Client: The target is 5-hydroxyisourate hydrolase from Hymenoptera: MTFLLLHMSTSVIKEKLSITTHVLDTSRGRPADGLFVCLYKFENNKWIFLKESTTDSNGRCQNLLQDIQENPGSGRFKIEFRVNDYFKRIATAFMYPMIDVMFDVQHPNEHYHIPLLLNPFGYTTYRGS

The starting nanobody, numbered sequentially, is: EVQLVESGGGLVQPGGSLRLSCAASGFLFRKNNMSWVRQAPGKGLEWIGRILVYGATTYNPSLKSLVTISRDNSKNTLYLQMNSLRAEDTATYYCAKGDPSYRYGYDLSAMDYWGQGTTVTVSS

Structure prediction before any mutation:
Amino acid sequence: MTFLLLHMSTSVIKEKLSITTHVLDTSRGRPADGLFVCLYKFENNKWIFLKESTTDSNGRCQNLLQDIQENPGSGRFKIEFRVNDYFKRIATAFMYPMIDVMFDVQHPNEHYHIPLLLNPFGYTTYRGS
Amino acid sequence: EVQLVESGGGLVQPGGSLRLSCAASGFLFRKNNMSWVRQAPGKGLEWIGRILVYGATTYNPSLKSLVTISRDNSKNTLYLQMNSLRAEDTATYYCAKGDPSYRYGYDLSAMDYWGQGTTVTVSS
């Protein structure tokens, strides 16, 4: 009953856009705990600040749009990973003061998972699941 | 031209509640962050909190339990709900418009337009 009700509720109520991330420190083989991230949407020739968050002990940010009241809709977003503070905290030399990952949302009722595989001198990102 | 007009101030008893309004005009209200700031008599400005374009809020930690900020984009109106009011909450309350790209809500120098304020007096 609960599963069916949740499914029906999702079908009747439009899904909200959700954006999540996960940061793995590939130089240590561990999640990047306590890494600051910021979410922005590009509107009117400006990056509109939407959310600041911190990765948890598993290197994850919950839905960065959890606290919004209005769906931002489709458009261009970016996640800014403040990797300099992270690497300074673990006393590791690094190349990037921050990493901005821009991505386009075409379907604003979908989930967008944007992981970052991070080491001090390189990174990889992609749309995950 | 940008105008911000606060209303709803007045005399309220300790423990009471009050809702302030800020009517906005002359700019795209829904596309801007909005803030509440207060100034107690003889004191400096104190940031209360901010509501972002899509409705997320951040608050001064010392006031977080006392206040709720909301917005109604269809009416171009910003609201401040205050509960459990104390004598120390006596102040002039201002709404302010800030650049939506700014990360930090507490930076008062980033607020480009301010209302004239509405006065709240908490007294028995």
């Amino acid at each position: 009953m609960t599963f069916l009700l949740l499914h029906m509720s999702t079908s009747v109520i439009k899904e909200k856009l959700s954006i999540t991330t996960h940061v793995l420190d590939t130089s240590r083989g561990r999640p990047a705990d306590g890494l600051f991230v910021c979410l922005y949407k590009f509107e009117n020739n400006k990056w509109i600040f939407l959310k600041e968050s911190t990765t948890d002990s598993n290197g994850r940010c919950q839905n960065l749009l959890q606290d919004i009241q209005e769906n931002p809709g489709s458009g261009r977003f970016k996640i800014e990973f403040r990797v300099n503070d992270y690497f300074k905290r673990i006393a590791t030399a690094f190349m990037y003061p921050m990493i901005d990952v821009m991505f386009d949302v075409q379907h604003p009722n979908e989930h967008y998972h944007i992981p970052l595989l991070l080491n001090p001198f390189g990174y990889t990102t992609y749309r995950g699941s | 031209e940008v105008q911000l007009v606060e209303s709803g101030g007045g005399l309220v008893q300790p423990g009471g509640s009050l809702r302030l309004s800020c009517a906005a005009s002359g700019f795209l209200f829904r596309k801007n962050n909005m803030s509440w700031v207060r100034q107690a008599p003889g004191k400096g400005l104190e940031w209360i909190g901010r509501i972002l374009v899509y409705g997320a809020t951040t608050y001064n930690p010392s006031l977080k339990s006392l206040v709720t900020i909301s917005r109604d984009n269809s009416k171009n109106t910003l609201y401040l709900q205050m509960n459990s009011l104390r004598a120390e909450d006596t102040a002039t309350y201002y709404c302010a418009k800030g650049d939506p790209s700014y990360r930090y809500g507490y930076d008062l120098s980033a607020m480009d337009y301010w209302g004239q304020g509405t006065t709240v007096t908490v007294s028995s």

Consultant: All structures and outcomes here are computed rather than measured, with effects on binding inferred from models of the complex.

Client: What do F29I and L52A do together in the binder?

Consultant: The mutant ranks about the same, so the starting design remains the parent. Position 29 in CDR1 makes no steady target contact either way. In CDR2, Leu52 rests against the target's Phe49 and Leu50, while alanine reaches only Phe49. The binder's Ala56 also loses contact with target Asp67. These losses appear tolerable.

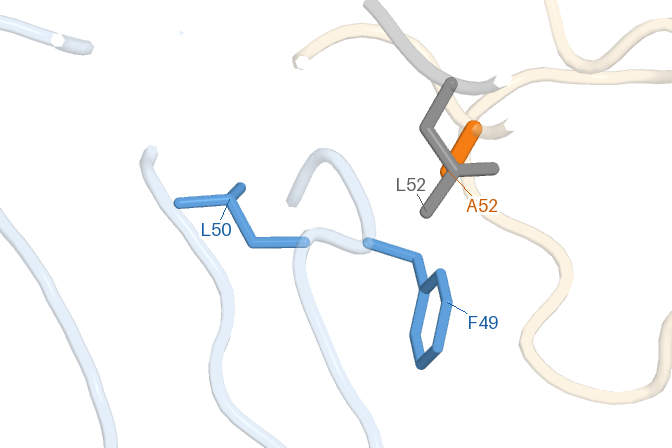
L52A beside target Phe49 and Leu50, with the old side chain gray, the new one orange and target residues blue. Only one of the repeated predictions is pictured each time, with dashes for its possible hydrogen bonds; some don't hold up in repeat predictions, and the text doesn't count them.

Client: What about A56G?

Consultant: The ranking hardly moves, and the parent stays. Ala56 in CDR2 lies against target Asp67, whereas glycine only grazes Asp67 and Ile68, so the methyl group seems to contribute little.

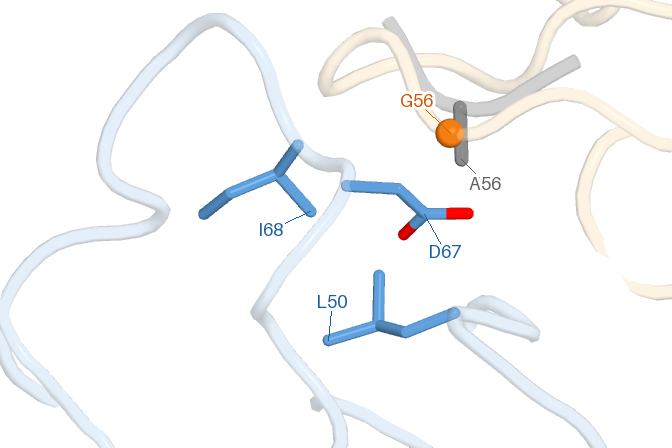
A56G with target Leu50, Asp67 and Ile68.

Client: And A56G combined with Y102V?

Consultant: That pair ranks better and becomes the parent. Gly56 again only brushes the target. Since A56G alone was neutral, the gain probably comes from Y102V in CDR3, alone or together with the glycine. The contacts don't explain it, as both tyrosine and valine merely skim target Phe49.

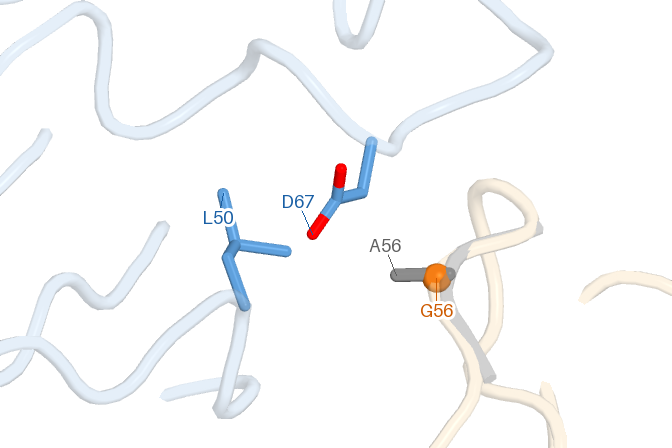
A56G near target Leu50 and Asp67.

Client: How does G55Y fare on that parent?

Consultant: It ranks far worse and is dropped. The new CDR2 tyrosine presses against target Gln69 and Glu70, where glycine had little contact, but the binder's neighbouring Tyr54 loses its backbone hydrogen bond to Glu70. Glycine may allow a loop shape that this bond needs.

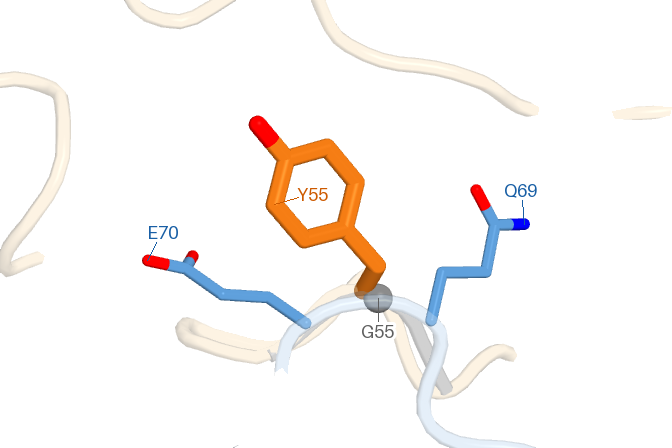
G55Y with target Gln69 and Glu70.

Client: What happens with V102Q?

Consultant: It ranks level with the parent, so Val102 stays. Glutamine, like valine, has only glancing contact with target Phe49. This suggests that removing tyrosine mattered more than installing valine.

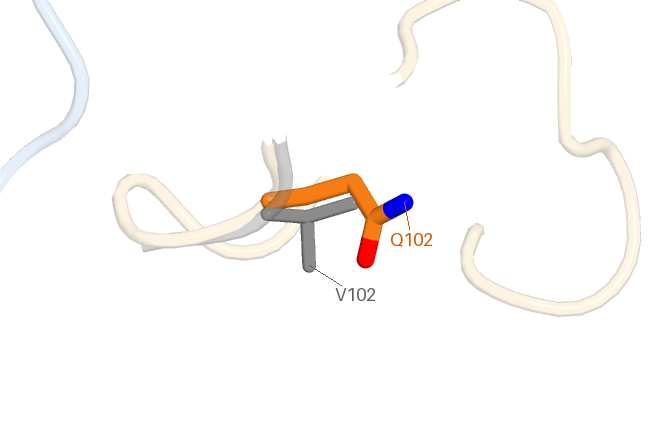
V102Q, with no target residue near enough to draw.

Client: And M111I, also in CDR3?

Consultant: This mutant ranks far worse, and Met111 is kept. Neither side chain steadily contacts the target, yet the binder's Tyr54 no longer packs against target Glu43. A branched isoleucine might shift the binding loops from within the nanobody.

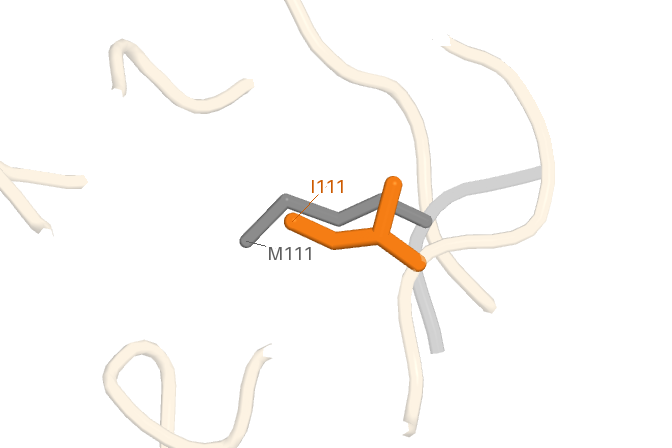
M111I, with no target residue in drawing range.

Client: What does P100Y do?

Consultant: It ranks far worse, so proline stays. Pro100 in CDR3 sits against target Ile48 and forms a backbone hydrogen bond with Phe49, both in a strand. With tyrosine, no reliable binding arrangement is predicted. Proline's compact, rigid ring probably helps fit the loop to that strand.

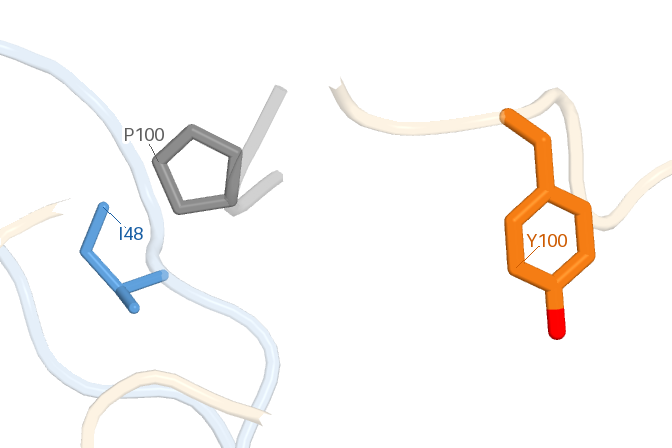
P100Y laid onto the parent's pose, with target Ile48.

Client: How about T58N in CDR2?

Consultant: It ranks better and is carried forward. Thr58 has no steady target contact, while asparagine lightly touches target Phe49. The binder's Arg50 now also settles against Phe49, so the benefit may be indirect, through fuller coverage of that aromatic ring.

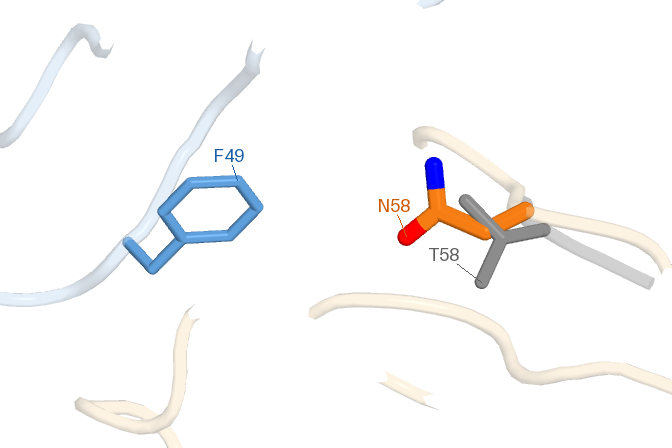
T58N with target Phe49.

Client: What comes of R50E?

Consultant: A far worse ranking, so Arg50 remains. Arginine lies against target Phe49, whereas the glutamate mutant cannot be placed with confidence. A long, positively charged side chain generally suits an aromatic face better than a shorter, negative one, which may apply here.

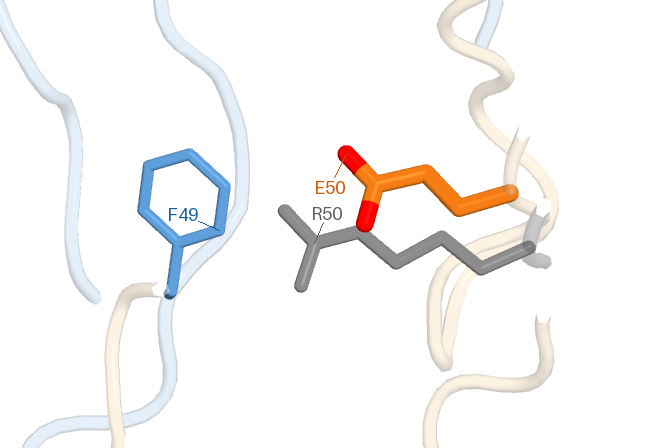
R50E with target Phe49.

Client: And I51N together with Y54W?

Consultant: The pair ranks far worse and is set aside. Trp54 keeps the backbone bonds to target Gln69 and Glu70 and reaches Lys41 and Ile48, but loses tyrosine's hydrogen bond to Glu43 and its contact with Ile68. Binder position 51 loses a faint contact with target Gln69, and binder Leu52 comes away from target Leu50. The larger ring could be responsible, or polar Asn51 could unsettle CDR2; this mutant cannot separate them.

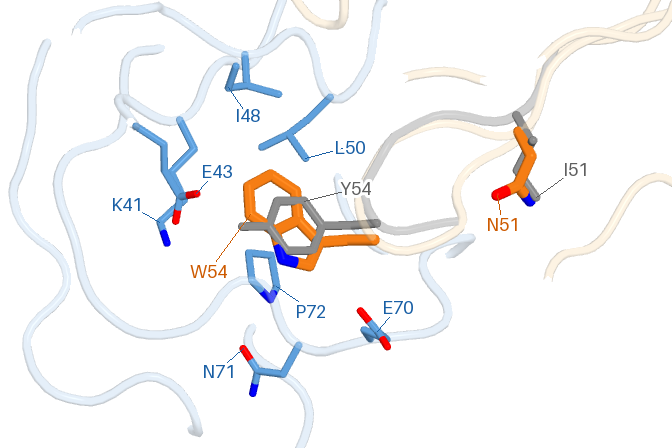
Y54W and I51N with target Lys41, Glu43, Ile48, Leu50, Glu70, Asn71 and Pro72.

Client: Where does Y104R land?

Consultant: It ranks better, making it the new parent. Neither residue at this CDR3 position has a steady target contact, so the contacts offer no explanation. Longer-range attraction to the target's negative Glu52 is one possibility.

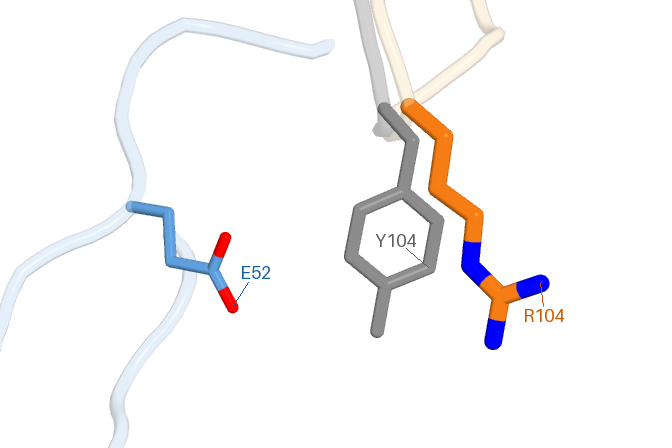
Y104R with target Glu52.

Client: What about P100M with S101N?

Consultant: Together they rank far worse, and neither is kept. In the parent, Pro100 meets the target strand while Ser101 skims target Tyr40, Trp47, Ile48 and Phe49. The mutant yields no dependable complex. Losing proline is a plausible cause given P100Y, though Asn101 may contribute.

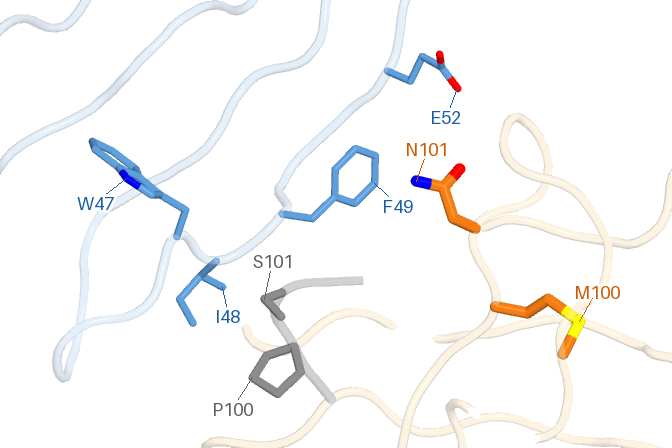
P100M and S101N laid onto the parent's pose, with target Trp47, Ile48, Phe49 and Glu52.

Client: And L52F plus V53R in CDR2?

Consultant: This mutant ranks far worse, leaving the parent unchanged. Leu52 fits against target Phe49 and Leu50, and Val53 grazes target Ile48 and Glu70. With both enlarged, the binder's placement becomes uncertain. Crowding is a reasonable guess, but neither mutation can be blamed individually.

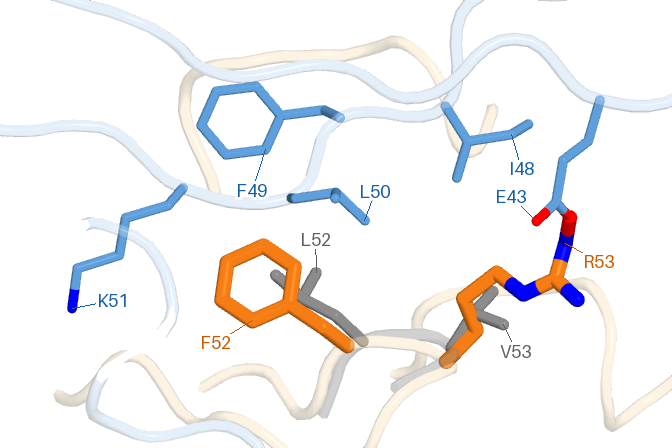
L52F and V53R with target Glu43, Ile48, Phe49, Leu50 and Lys51.

Client: How does Y54I compare with the parent?

Consultant: It ranks far worse, so Tyr54 stays. Isoleucine retains contact with target Leu50 and Ile68 and the backbone bond to Gln69, but gives up Glu43, Glu70 and Pro72. Binder Leu52 also loses target Leu50. Elsewhere, binder Lys31 gains a salt bridge to target Glu43, and binder Asn33 and Asn73 gain hydrogen bonds to the target's Phe49 backbone and Glu70, respectively. These apparently cannot replace tyrosine's broad ring and polar tip.

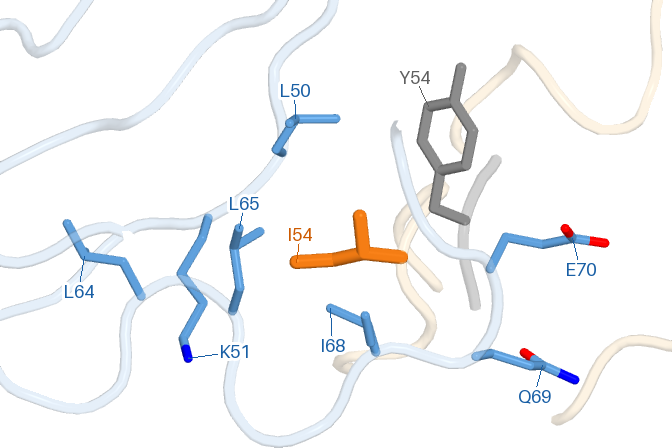
Y54I with target Leu50, Lys51, Leu64, Leu65, Ile68, Gln69 and Glu70.

Client: What does R50M give?

Consultant: The ranking is far worse, and arginine is retained. Methionine scarcely reaches target Phe49, although binder Arg103 gains packing against target Glu52. Alongside R50E, this suggests that avoiding a negative charge is not enough: arginine's flat, positive end probably matters.

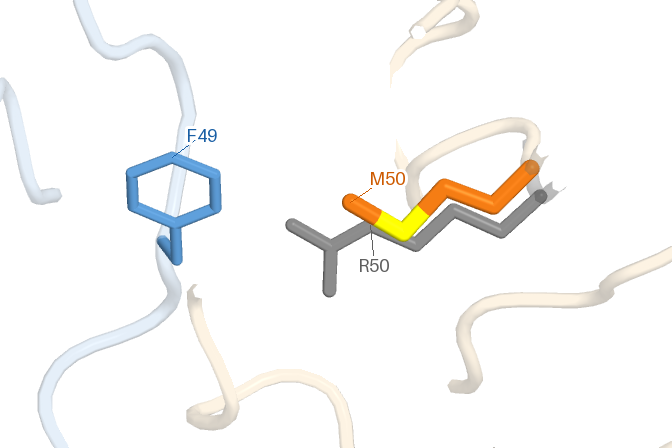
R50M with target Phe49.

Client: And L108F in CDR3?

Consultant: It ranks essentially the same, so the parent stands. Neither leucine nor phenylalanine steadily contacts the target, consistent with a position that has room for either.

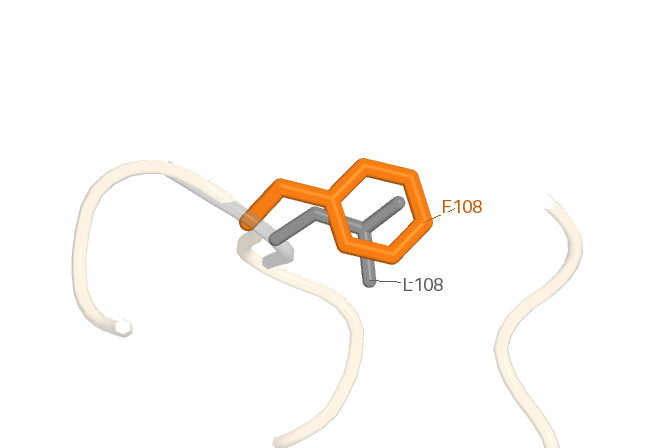
L108F, with no target residue close enough to show.

Client: Which design is best overall?

Consultant: The one carrying A56G, T58N, Y102V and Y104R. It ranks far better than the start, and its interface is predicted with confidence. Its sequence is: EVQLVESGGGLVQPGGSLRLSCAASGFLFRKNNMSWVRQAPGKGLEWIGRILVYGGTNYNPSLKSLVTISRDNSKNTLYLQMNSLRAEDTATYYCAKGDPSVRRGYDLSAMDYWGQGTTVTVSS

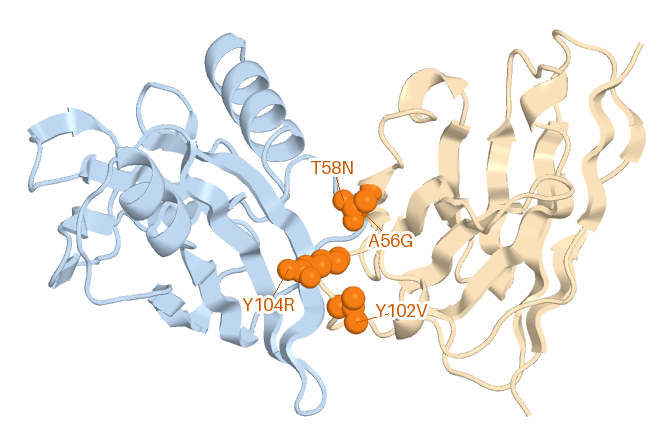
The whole final complex, with the target pale blue, the binder pale orange and side chains that differ from the start as orange spheres.

Client: So what does this target want from a binder?

Consultant: The predictions favor covering the target's hydrophobic strand segment of Ile48, Phe49 and Leu50, along with the loop from Ile68 to Pro72. On the binder, that means tyrosine at 54 to span both and hydrogen-bond to target Glu43, proline at 100 against the strand, and arginine at 50 against target Phe49. Binder Leu52 adds hydrophobic contact, though alanine appears tolerated.

Salt bridges surround this patch, from binder Arg30, Asp99 and Arg103 to target Glu70, Lys46 and Glu52, respectively. Arg103 also lies against target Cys38, Phe49 and the like-charged Arg82. No mutant tests these binder positions, so their importance is inferred from structure alone.

At the binder's margins, the predictions favor Asn58, Arg104, and valine or glutamine over tyrosine at 102. They disfavor replacing Arg50, Tyr54 or Pro100, putting a bulky ring at 55, enlarging 52 and 53 together, and swapping Met111 for isoleucine, even though that residue makes no steady contact with the target.